Student: The target is a cupin domain-containing protein from Actinomycetes.

Target sequence: MQITRSTLTTVKGPRDWFTGDVWIDAVAAAPPPSRVSANLVHFTPGARTHWHRHPLSQTVFVTEGVGLCQRRGGPVEVIRPGDRVLFEADEEHWHGAAPDRLMVHLAINEGDADHDVVHWLSPVTDEEYAAAPATS

Starting minibinder: DEEKKKELKELEDAIKSISDEDGPEEADKKFLEIHKKLKDLIKKYGIKDVKEIFKELLKVVEKRLKTISDKPKKEYAVLMLKFLLIFIKYVLSQ

Predicted starting complex, target first:
């Protein structure tokens, strides 16, 4: 049993992976042979991931604020606290905060046998992002 | 200088105005305003020259977070203050 106490230790999401200011707290990094990881991801208003995909899957669980997500070829969807999104293997997608709202979500990722977790793609352009529905 | 003191005072007052009674939309508007002003200071003075201002703002945020954190059911104000705390600490680490 390992207890990590609550602290404000966080890292800034790098610009290669995020647009806008994003802050990431590690929640779980399961020891071998497990390949599960989990992060609590804090998005400032308008901040979002780049397009990306996972070799296995990603689960996103929204805890605070109002978020947006989209799969490649689909509409932008609004996500709210309590919502759970499963992004399937190799499904290109992005997620982030609504333009005028903070958003926090838990992200649960699974690494494959080679410990690959994510493949980052291009930034989500302002034009793609602006297609989001109203989030009142 | 006198301009930096005015800018510090305005930001201190804005941070102190964060209320556990603010709804999410009002809290987000306050965060956006404060966050923009912090970014504008970095752009105006450069990251090294803003550190003295940011050290003072860190004290204000930490104090406000302590006083709010003793109350139940104030989660959005705490969230906003945590975002500010993280941002300020990041700048000070540069």
């Amino acid at each position: 049993m390992q207890i990590t106490r609550s602290t404000l230790t966080t890292v800034k999401g790098p610009r290669d992976w995020f647009t806008g200011d994003v802050w990431i707290d590690a929640v779980a990094a399961a020891p071998p042979p497990s390949r599960v990881s989990a992060n609590l991801v804090h998005f400032t208003p308008g901040a979002r991931t780049h397009w990306h995909r996972h070799p296995l899957s990603q689960t996103v669980f929204v805890t605070e604020g109002v978020g947006l997500c989209q799969r490649r070829g689909g509409p932008v969807e609004v996500i709210r606290p309590g919502d759970r999104v499963l992004f399937e293997a190799d499904e290109e997608h992005w997620h982030g905060a609504a333009p005028d709202r903070l958003m926090v979500h838990l992200a649960i990722n699974e690494g494959d046998a080679d410990h690959d977790v994510v493949h980052w793609l291009s930034p989500v352009t302002d034009e793609e992002y602006a297609a989001a529905p109203a989030t009142s | 200088d006198e301009e930096k003191k005015k800018e510090l005072k305005e930001l201190e007052d804005a941070i102190k105005s964060i209320s556990d009674e603010d709804g999410p939309e009002e809290a987000d508007k306050k965060f956006l305003e404060i966050h923009k002003k912090l970014k504008d200071l970095i752009k105006k003075y450069g990251i090294k020259d803003v550190k003295e201002i940011f050290k003072e703002l860190l004290k204000v945020v930490e104090k406000r977070l302590k006083t709010i954190s003793d109350k139940p059911k104030k989660e959005y104000a705490v969230l906003m203050l945590k975002f500010l705390l993280i941002f300020i600490k990041y700048v000070l680490s540069q």

Tutor: All structures and binding outcomes here are computed predictions, with no affinity measurements behind them.

Student: What happens with F31Q in the binder?

Tutor: It is predicted to diminish binding. In the starting design, our baseline, F31 on helix 2 rests against the target's loop residues T44, P45 and L102. The mutant cannot be placed reliably on the target, so its contacts are unknown. Polar glutamine is probably a poor substitute for an aromatic ring on this largely nonpolar patch.

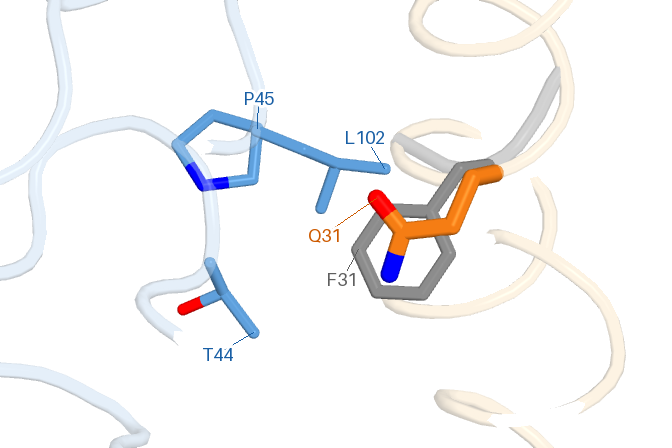
F31Q overlaid on the earlier design's pose near target T44, P45 and L102, with the old side chain gray, the new one orange and target residues blue. These views use one predicted model apiece and draw its polar contacts as dashes; the text follows the consensus of the predictions, so the two can differ.

Student: What about F83K, on helix 4?

Tutor: Predicted binding is reduced. F83 lies among the target's W23, H42, F43, T44, L102 and V104, where strands and loops meet. With lysine, the model finds no dependable binding arrangement. Burying a charge among so many nonpolar groups is likely costly, and we keep phenylalanine.

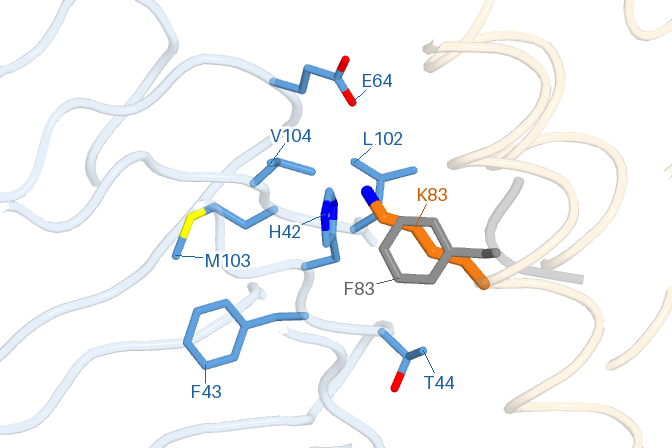
F83K with target H42, F43, T44, E64, L102, M103 and V104.

Student: How does I42V fare?

Tutor: This edit is predicted to boost binding, and it enters the baseline. Neither isoleucine nor valine at this helix 2 position makes lasting contact with the target, so the contacts don't explain the gain. The smaller side chain might alter how the binder's helices settle together, but that is a guess.

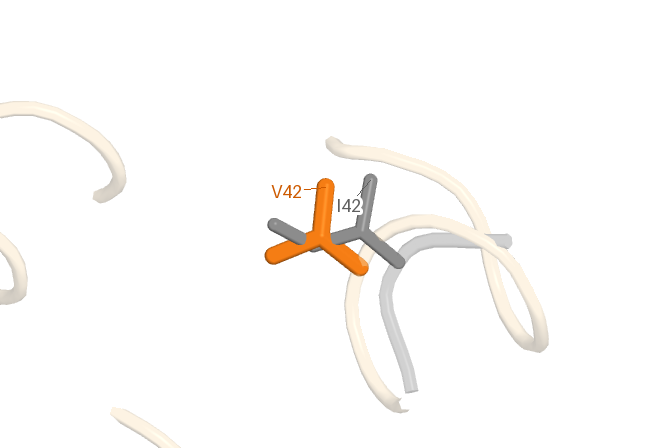
I42V, with no target residue near enough to draw.

Student: And I86F?

Tutor: Predicted binding is improved. On helix 4, isoleucine meets the target's T10 and W23. Phenylalanine keeps both and also reaches the target's H42. A broad, flat ring plausibly fills the space by those aromatic side chains better than a branched chain does. The baseline now carries I42V+I86F.

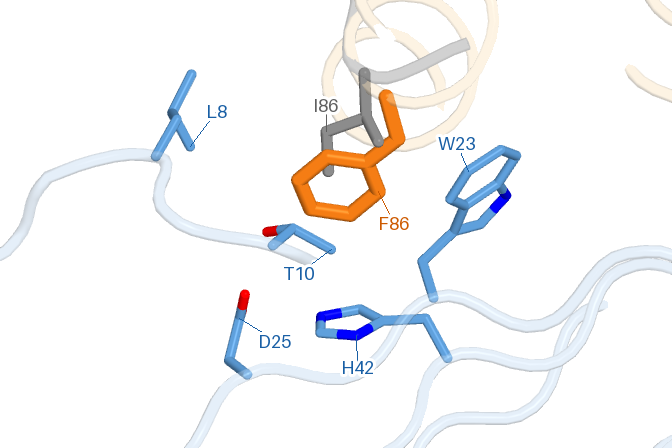
I86F with target L8, T10, W23, D25 and H42.

Student: What does E25A do?

Tutor: It leaves predicted binding about the same. E25, early in helix 2, leans against the target's R101, whereas alanine hardly reaches it. Although the charges are opposite, the glutamate forms no steady salt bridge there, which may be why so little is lost. The baseline retains E25.

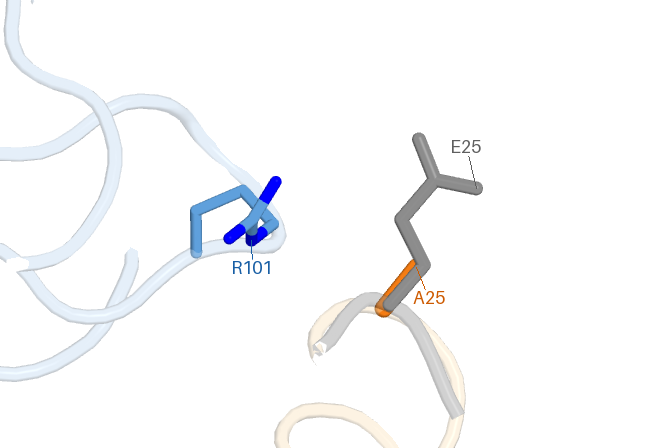
E25A beside target R101.

Student: How about M80A?

Tutor: The edit is predicted to boost binding. Methionine at this helix 4 position only grazes the target's L102, as does alanine. Elsewhere, the binder's Y76 loses contact with target L102, and the binder's L79 with target V104, so the contacts offer no clear reason for the gain. Alanine favors helices and may let this one sit more comfortably. The baseline becomes I42V+I86F+M80A.

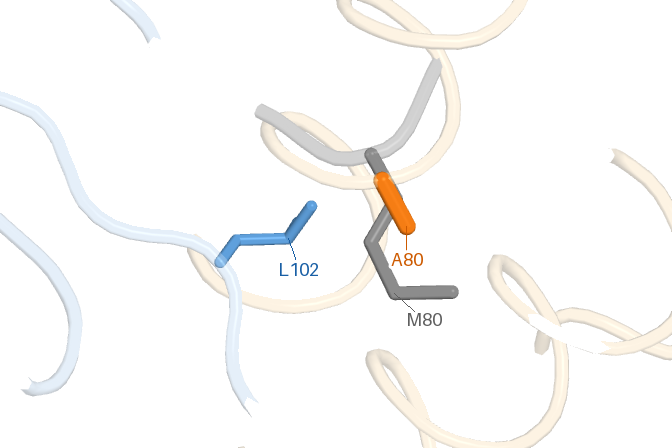
M80A beside target L102.

Student: What comes of F83I?

Tutor: Predicted binding is essentially unchanged. In this baseline, F83 touches the target's H42, F43, T44, L102 and V104. Isoleucine holds only H42 and L102, while the binder's L79 regains target V104, perhaps compensating. Taken with the lysine mutant, this suggests that being hydrophobic matters more here than being aromatic. F83 stays.

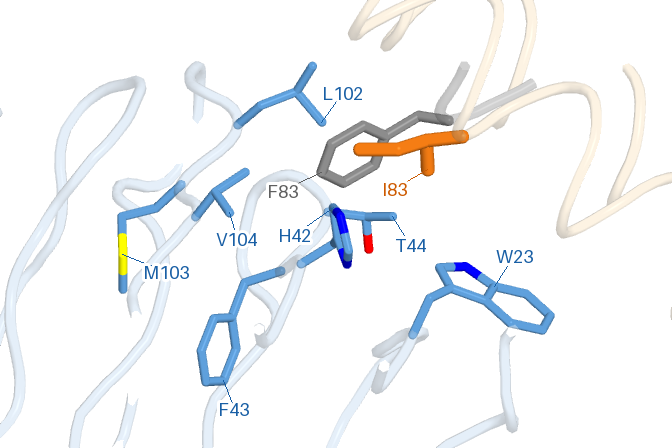
F83I with target W23, H42, F43, T44, L102, M103 and V104.

Student: And I47V?

Tutor: There is no appreciable change in predicted binding. This position belongs to helix 3, and neither side chain makes sustained contact with the target. Removing a methyl group away from the interface appears tolerated here, and the baseline keeps isoleucine.

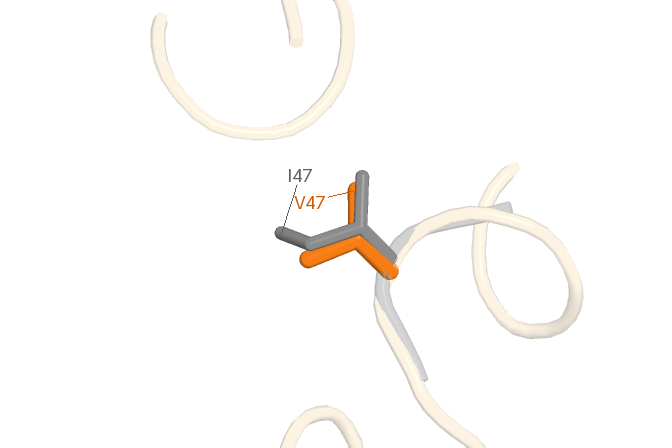
I47V, with no target residue near enough to draw.

Student: What happens with F86W?

Tutor: Predicted binding is reduced. Tryptophan touches the same target residues as phenylalanine: T10, W23 and H42. The binder even gains contacts, from L79 to target V104 and from F83 to target W23, so the contacts don't account for the decline. Since phenylalanine outranks both isoleucine and tryptophan, it may be the best match in size and shape. We keep it.

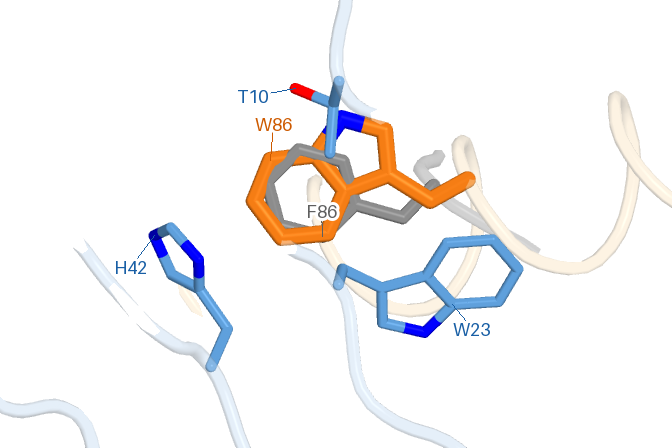
F86W with target T10, W23 and H42.

Student: How does P24I turn out?

Tutor: It is predicted to diminish binding, so proline remains. P24, at the start of helix 2, only brushes the target's R101, while isoleucine presses against it. That added contact evidently does not pay. A bulky, branched side chain may crowd the arginine, which is also the salt bridge partner of the binder's D28.

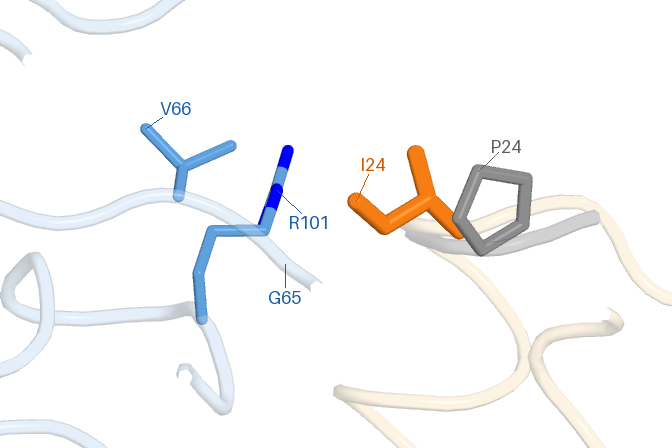
P24I with target G65, V66 and R101.

Student: What about Y90P?

Tutor: Predicted binding is sharply reduced, and the baseline keeps tyrosine. Y90, late in helix 4, lies against the target's K12 and W23, whereas proline has no lasting contact. A tyrosine ring suits both lysine's long chain and tryptophan's flat surface. Proline also lacks the backbone hydrogen a helix needs, so lost packing and a distorted helix could both contribute.

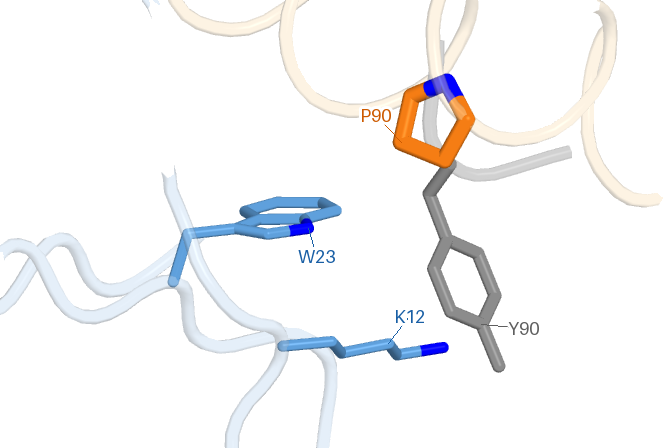
Y90P with target K12 and W23.

Student: What is the effect of L32M?

Tutor: Predicted binding stays much as it is. L32 on helix 2 touches the target's P45. Methionine preserves that contact and extends to the target's D100. Either nonpolar chain seems able to cover the proline, and lying beside a charged aspartate probably adds little. The edit is not carried forward.

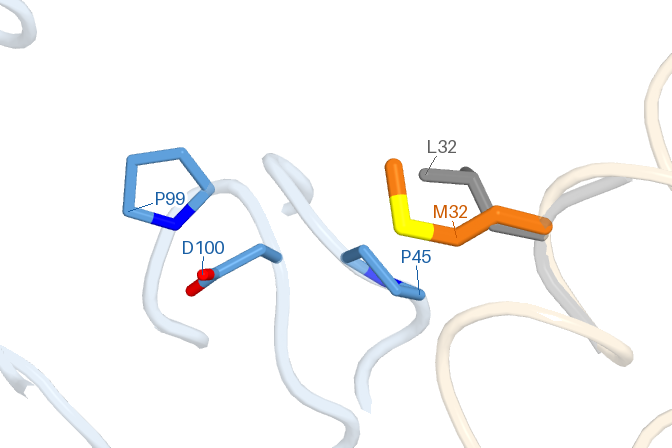
L32M with target P45, P99 and D100.

Student: And D28E?

Tutor: It is predicted to diminish binding greatly. In the baseline, D28 on helix 2 nestles against the target's R101 and L102, forming a salt bridge with R101 and a hydrogen bond to the backbone of L102. Glutamate keeps the packing and the salt bridge but loses the hydrogen bond. Its extra methylene probably puts the carboxylate out of position, which suggests that charge alone is not enough. D28 stays.

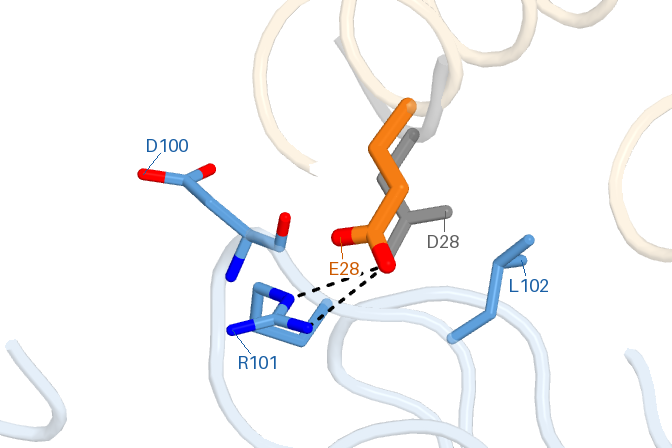
D28E with target D100, R101 and L102.

Student: What does F31Q do in the current baseline?

Tutor: Here predicted binding is strongly reduced. This time the mutant's contacts can be read: where phenylalanine covers the target's T44, P45 and L102, glutamine touches only L102. That supports the idea that this patch calls for a broad hydrophobic side chain, and F31 is retained.

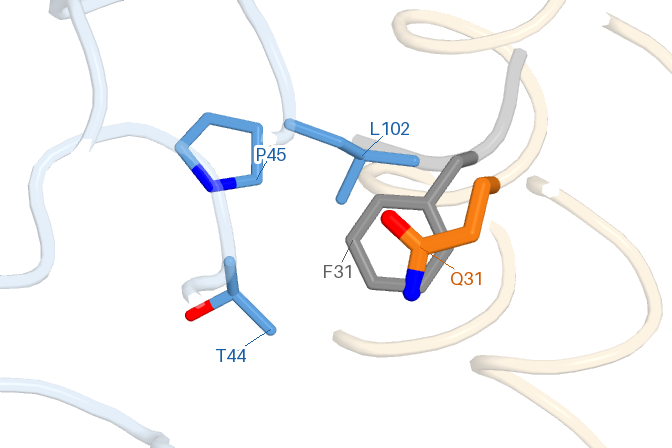
F31Q with target T44, P45 and L102.

Student: How does D28L fare?

Tutor: A large drop in binding is predicted. Leucine gives up aspartate's packing, salt bridge and backbone hydrogen bond at the target's R101 and L102, and touches the target's D100 instead. Further along helix 2, the binder's F31 loses target T44 and P45, and the binder's H35 loses its hydrogen bond to target D21. Aspartate therefore seems to help position the whole helix, and we keep it. Both replacements lack the backbone hydrogen bond, pointing to its importance.

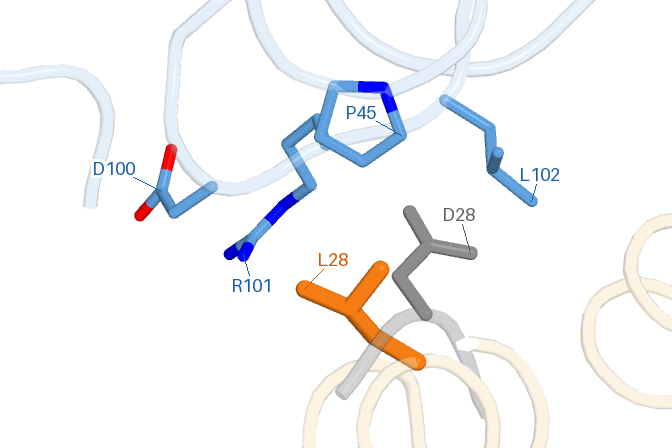
D28L with target P45, D100, R101 and L102.

Student: What about P24A?

Tutor: Predicted binding is effectively unchanged, and the baseline stands. Like proline, alanine only skims the target's R101. Proline's ring thus appears dispensable, and the isoleucine result more likely reflects bulk or branching.

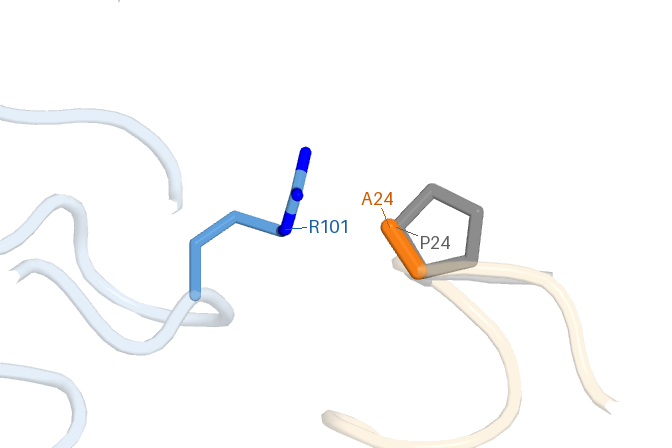
P24A beside target R101.

Student: Which design is best overall?

Tutor: The one carrying I42V+I86F+M80A. Its predicted binding is greatly improved over the start, and its interface is modelled with confidence.

Final sequence: DEEKKKELKELEDAIKSISDEDGPEEADKKFLEIHKKLKDLVKKYGIKDVKEIFKELLKVVEKRLKTISDKPKKEYAVLALKFLLFFIKYVLSQ

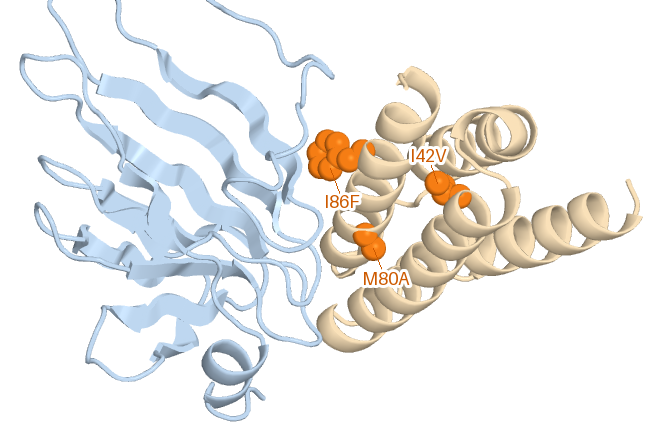
The whole final complex, with the target pale blue, the binder pale orange and side chains that differ from the start as orange spheres.

Student: So what does this target want from a binder?

Tutor: The predictions favor an interface carried by helices 2 and 4. On helix 2, they favor aspartate at binder position 28, pairing with target R101 and the L102 backbone, and phenylalanine at 31, covering target T44, P45 and L102. Leucine or methionine serves at 32. The binder's H35 and K39 make polar contacts with target D21, though neither is varied here, and K39 also sits near the like charge of target R15.

On helix 4, they favor a hydrophobic residue at 83, phenylalanine at 86 against target T10, W23 and H42, and tyrosine at 90 against target K12 and W23. The binder's L79 and F87 add packing but are untested. The smaller V42 and A80 also help predicted binding, for reasons the contacts leave open.

The predictions argue against lengthening or removing the acid at 28, and against glutamine at 31, lysine at 83, tryptophan at 86, proline at 90 and branched bulk at 24. They favor side chains whose size and chemistry fit each site over those that simply touch more of the target.